# Reshaping a minibinder for a putative pterin-4-alpha-carbinolamine dehydratase

The target, a putative pterin-4-alpha-carbinolamine dehydratase from Pseudomonadota: MLELLSTDARAALAASGWAPTAGRDAIRKRYQFADFNAAFSFMTRVALKAELMNHHPEWSNSWNVVDITLSTHDANGLTSHDETLAHFIDKAARIAN

The starting binder, 63 residues long: GEYTIEFEYESKKSGKKAYFTIYVDDNKNVRLIVDSLEFDLDEEDKEEIVEEAKAAVNKVLSR

Predicted complex (target, then binder):
């Protein structure tokens, strides 16, 4: 059984800007880039990592903005998969900026 | 309008392939799907994929 994240792990994610959502156990972060090409490059890198992990974000894009929500559906909450992907996404955002 | 791009990447090192579908509209909203990935990508592969995918998208947008 995949375990839900500890209170300490959740606090670390919040400190990195991943806000808890209302209504379900998920975290969300909004990224804004200089232009569409930067946002697309970011999304491409995240999509590749998500496929290798077989763990995919819920996300939307509008021009230079990407909005990302993470949760583990099978666990009805946040797991280490969400934590791992969140860290990768933050790294990818620094590279695209 | 909305455009669909089918995009194939082949690694120079291994010859292994990855396949992608990109949906993009005139407002530059995108959805990228990895259809098939045969291998772990290194940073060079990822950078090449990003550049090739950007070029393909920019070609259909012509802006």

The target's site is largely helical, with hydrophobic F36, F40, M43, A47, L48 and L52 among polar N37, S41, T44, R45 and E51. Strand residues N61 and S62 and loop residue W63 complete it. All structures and binding effects here come from computation, not experiment. Each step makes swaps in the working design, the best binder so far.

## Step 1: F to Y at position 20, V to L at 50, V to I at 57

Which binds more tightly, this variant or the working design?

Prediction: The working design, by far. Its F20 touches target L48, V50 meets S41, T44 and R45, and V57 meets F36 and F40. Larger replacements may crowd these contacts, but the variant cannot be placed reliably.

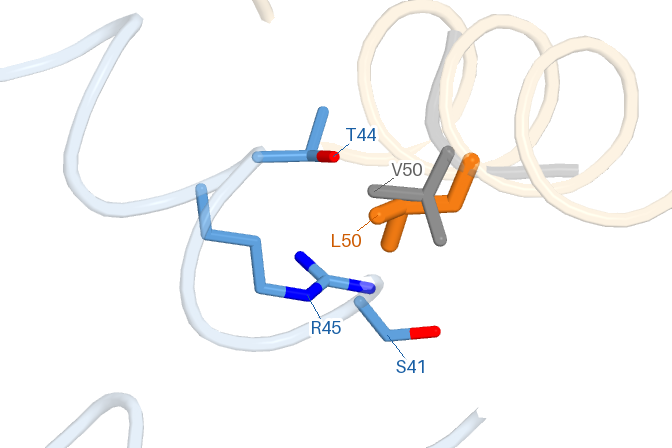
V (gray) to L (orange) at position 50, overlaid on the earlier pose, with target S41, T44 and R45 (blue). In every panel, a dashed line is a polar contact in that particular model; the description keeps to bonds found in a majority of the models.

## Step 2: F to Y at position 20, V to L at 50, N to E at 58

Do these swaps leave binding intact?

Prediction: No, they severely impair it. Binder N58 only grazes target N37 beforehand. No dependable pose emerges, and suspicion falls on the repeated pair of swaps.

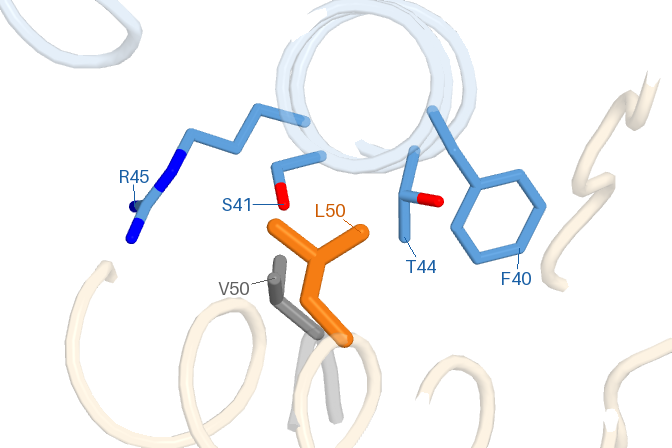
V to L at position 50, overlaid on the earlier pose beside target T44 and R45.

## Step 3: I to L at position 22, K to D at 54, N to D at 58

If only improvements are affordable, does this variant qualify?

Prediction: It doesn't; binding drops. Binder I22 and K54 rest against target F40. Short, charged aspartate may cover that ring poorly compared with lysine, though the new pose is uncertain.

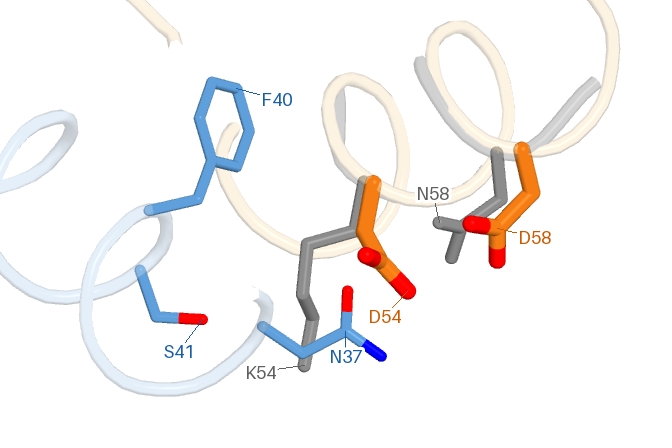
K to D at position 54 and N to D at 58, overlaid on the earlier pose beside target N37 and F40.

## Step 4: K to M at position 28, K to Q at 54, L to Q at 61

Would these swaps make a poorer binder?

Prediction: Yes, a poorer one. Binder K28 lies against target F36 and W63, K54 meets N37 and F40, and L61 brushes F36. Without a trustworthy new pose, the cause stays open.

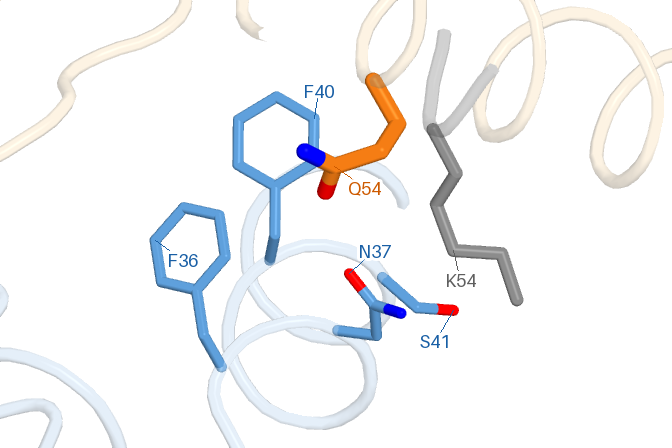
K to Q at position 54, beside target N37 and F40.

## Step 5: V to W at position 30, I to M at 49, A to F at 53

What is the effect on binding, briefly?

Prediction: Strongly negative. Binder V30 and A53 both touch target F40, while I49 meets L48. Two added aromatics may overfill the space around F40, although their placement is unresolved.

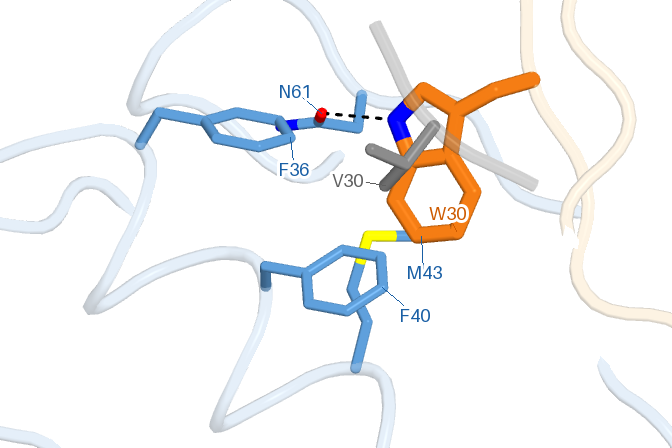
V to W at position 30, beside target F36, F40 and M43.

## Step 6: V to L at position 30, L to I at 32, V to Y at 50

Does this variant or the working design hold tighter?

Prediction: The working design, by a wide margin. Its V30 and L32 cover target F40, and V50 sits against T44. Bulky tyrosine might obstruct packing, but no reliable pose singles out a swap.

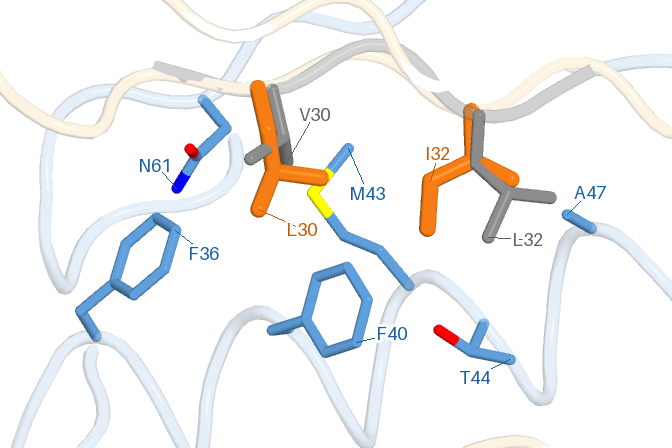
V to L at position 30 and L to I at 32, beside target F40, M43 and T44.

## Step 7: K to L at position 28, V to A at 34, L to M at 41

Does binding survive unharmed?

Prediction: No, it suffers greatly. Binder K28 touches target F36 and W63, while V34 and L41 share L48. Alanine may leave a gap, though the new contacts are unknown.

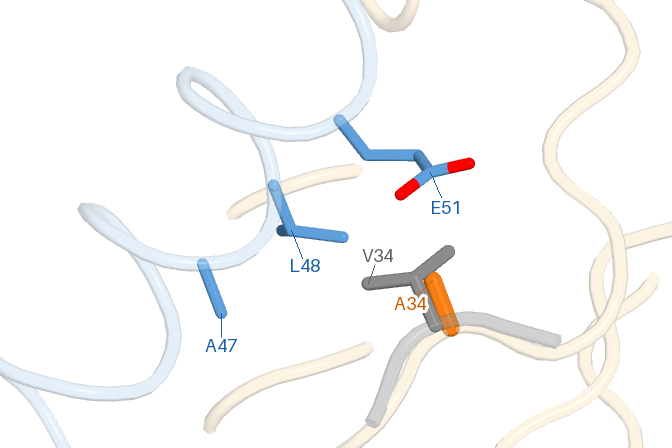
V to A at position 34, overlaid on the earlier pose beside target A47, L48 and E51.

## Step 8: A to I at position 53, K to S at 54, L to M at 61

Does this variant qualify as an improvement?

Prediction: No; binding falls sharply. Binder helix residues A53 and K54 contact target F40. Enlarging one and shortening the other may spoil that fit, but no convincing pose emerges.

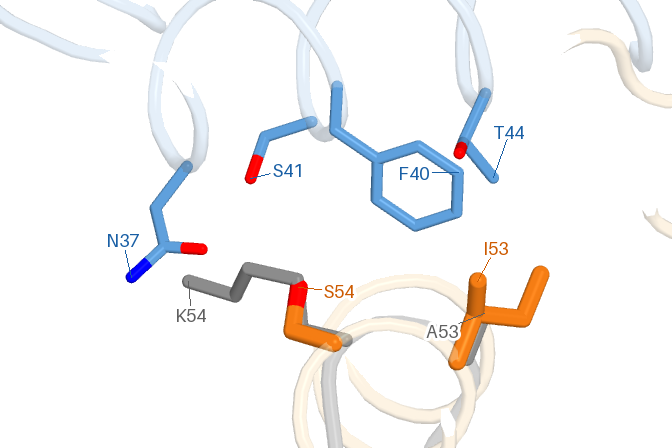
A to I at position 53 and K to S at 54, overlaid on the earlier pose beside target N37 and F40.

## Step 9: N to T at position 29, S to E at 36, D to E at 45

Suppose these swaps are present: is binding poorer?

Prediction: No, far better. Binder position 29 only grazes the target, and 36 and 45 make no lasting contact, before or after. Elsewhere, binder K28 gains a backbone hydrogen bond to target N61, and N58 a hydrogen bond to N37. Threonine suits strands and glutamate suits helices, so the benefit may be a steadier fold. All three swaps carry forward.

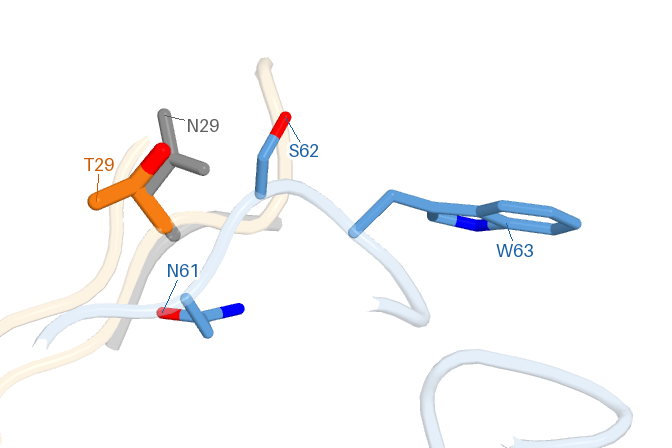
N to T at position 29, beside target N61, S62 and W63.

## Step 10: V to L at position 30, L to F at 41, A to Q at 53

What is the effect on binding?

Prediction: Negative. All three positions keep their partners, and binder Q53 adds a hydrogen bond to target T44. However, binder L32 loses target F40 and K46 loses L48, suggesting that extra bulk displaces useful packing.

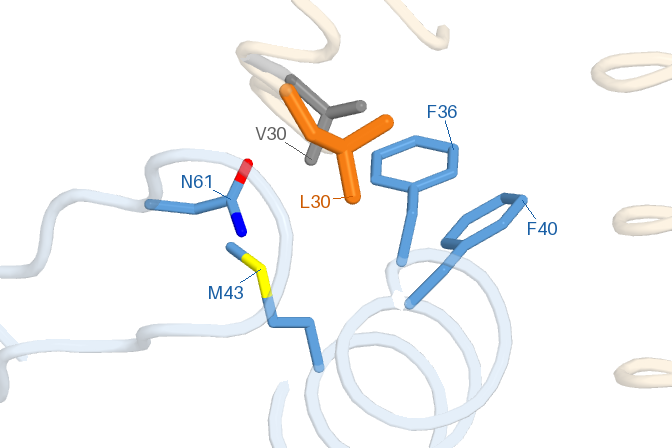
V to L at position 30, beside target F36, F40 and M43.

## Step 11: I to V at position 49, V to K at 50, A to F at 53

Which binds better, variant or working design?

Prediction: The working design, by far. Its I49, V50 and A53 meet target L48, T44 and F40 respectively. A buried charge or oversized ring could disrupt this helix face; the new pose is unsettled.

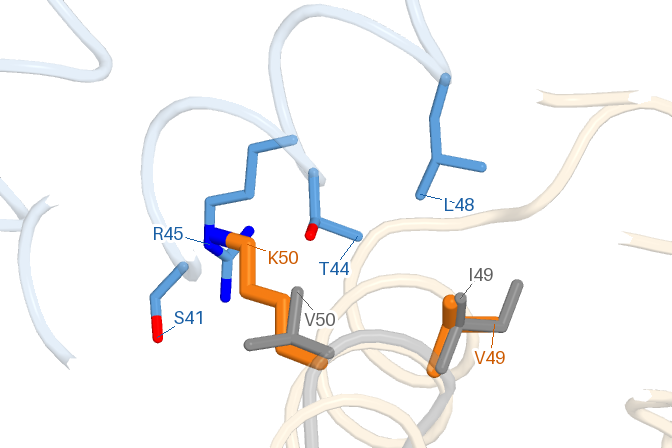
I to V at position 49 and V to K at 50, overlaid on the earlier pose beside target T44 and L48.

## Step 12: K to R at position 28, L to I at 32, E to Q at 52

Is binding preserved?

Prediction: Yes, and improved. Binder R28 keeps lysine's contacts, and position 52 still has no steady partner. I32 retains target F40 and T44 and adds M43 and A47. This strand-friendly branched residue plausibly helps, though it does not rescue step 6. All three swaps stay.

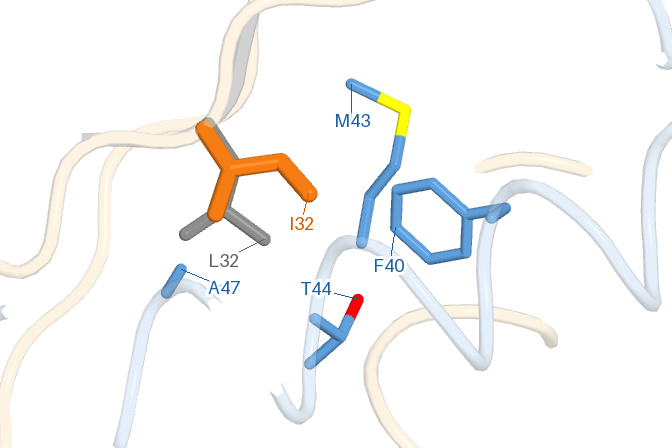
L to I at position 32, beside target F40, M43, T44 and A47.

## Step 13: V to E at position 34, F to V at 39, E to A at 43

Would a budget reserved for improvements cover this variant?

Prediction: No; binding drops steeply. Binder V34 touches target A47 and E51, F39 grazes L52, and E43 forms a salt bridge with R45. Alanine cannot keep that bridge, and E34 may repel target E51, though the pose is uncertain.

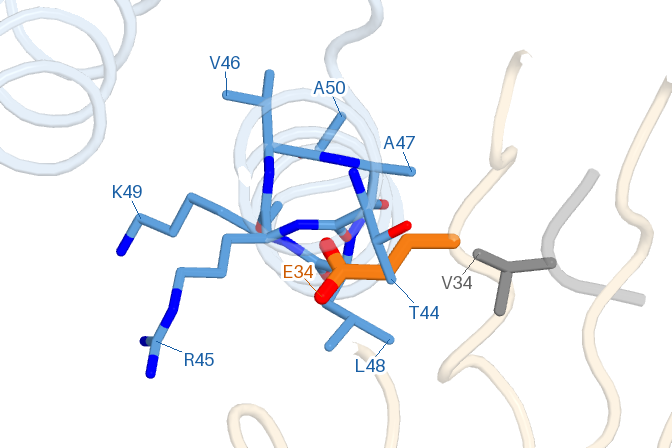
V to E at position 34, overlaid on the earlier pose beside target A47 and L48.

## Step 14: F to V at position 20, R to L at 28, I to Y at 49

Would these swaps weaken binding?

Prediction: Yes, greatly. Binder F20 and I49 share target L48, while R28 meets F36 and W63. Both patches may be disturbed, but no dependable pose shows how.

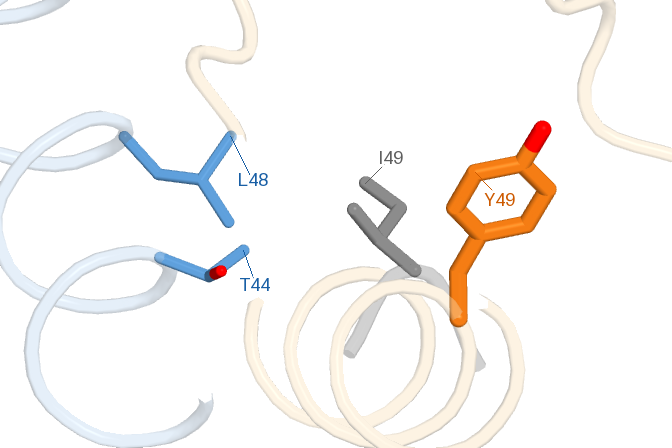
I to Y at position 49, overlaid on the earlier pose beside target T44 and L48.

## Step 15: R to K at position 28, K to I at 46, I to V at 49

What verdict describes the effect on binding?

Prediction: Neutral. Binder K28 keeps arginine's partners, I46 and V49 still touch target L48, and I46 adds R45. Largely unchanged packing may explain the tie. The working design stands.

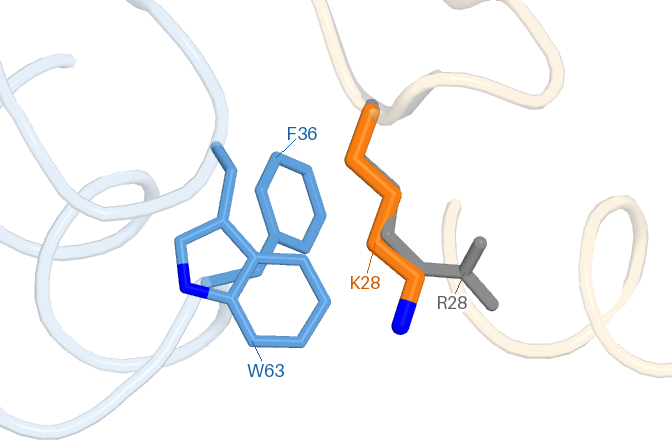
R to K at position 28, beside target F36 and W63.

## Step 16: V to A at position 30, A to S at 53, K to L at 54

Which grips more tightly, variant or working design?

Prediction: The variant. Binder A30 gives up target M43 but keeps F36 and F40; S53 and L54 retain their predecessors' partners. Binder I32 loses target A47, and R28 trades its N61 hydrogen bond for a backbone pairing with W63. Alanine may let the strand settle, while leucine may suit target F40. All three swaps are kept.

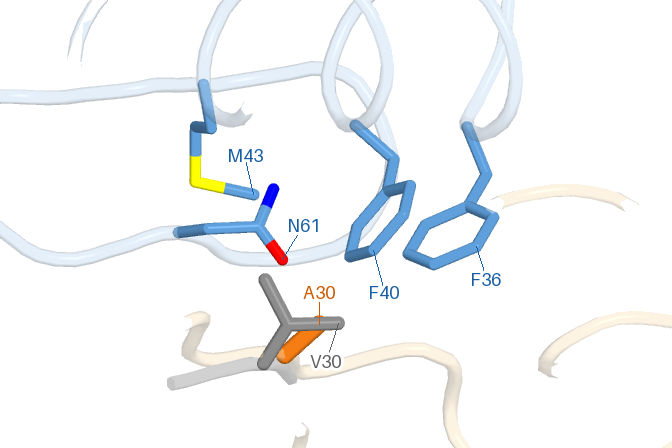
V to A at position 30, beside target F36, F40 and M43.

## Step 17: R to Q at position 28, A to Q at 30, E to D at 47

Does binding remain intact?

Prediction: No, it weakens. Binder Q28 only skims the target, and Q30 loses target F36, F40 and N61. Binder N27 now pairs with target W63 and T29 meets F40, suggesting a slipped strand. A new salt bridge from binder D47 to target R45 apparently cannot compensate.

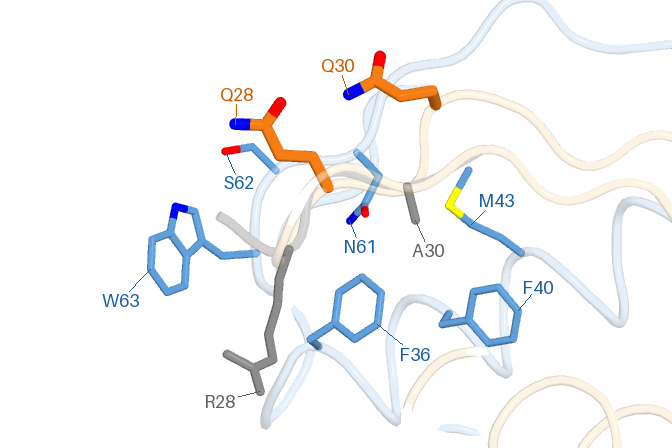
R to Q at position 28 and A to Q at 30, beside target F36, F40 and W63.

## What the target wants

The best design, from step 16, is predicted to bind far better than the start: GEYTIEFEYESKKSGKKAYFTIYVDDNRTARIIVDELEFDLDEEEKEEIVEQSLAAVNKVLSR

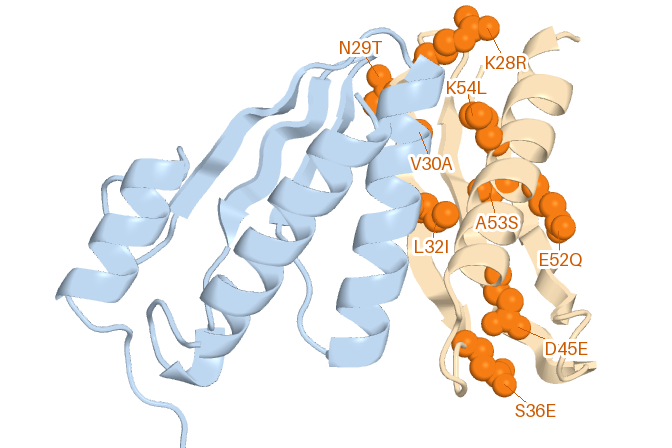
The final complex, target pale blue and binder pale orange, with changed side chains as orange spheres.

The predictions favor mostly hydrophobic cover for target F36 and F40, supplied by binder I22, I32, L54 and V57, with small residues at 30 and 53. A long arginine or lysine at 28 suits target W63, and backbone hydrogen bonds secure the strand. Binder F20, L41, K46 and I49 surround target L48, with compact valines retained at 34 and 50. Binder E43 and N58 supply polar links to target R45 and N37.

The predictions disfavor combinations that add bulk at 30, 50 or 53, or put charge at 34 while removing the salt bridge. They also reward some changes with little direct contact. Because the swaps come in groups, each single-position preference remains an inference.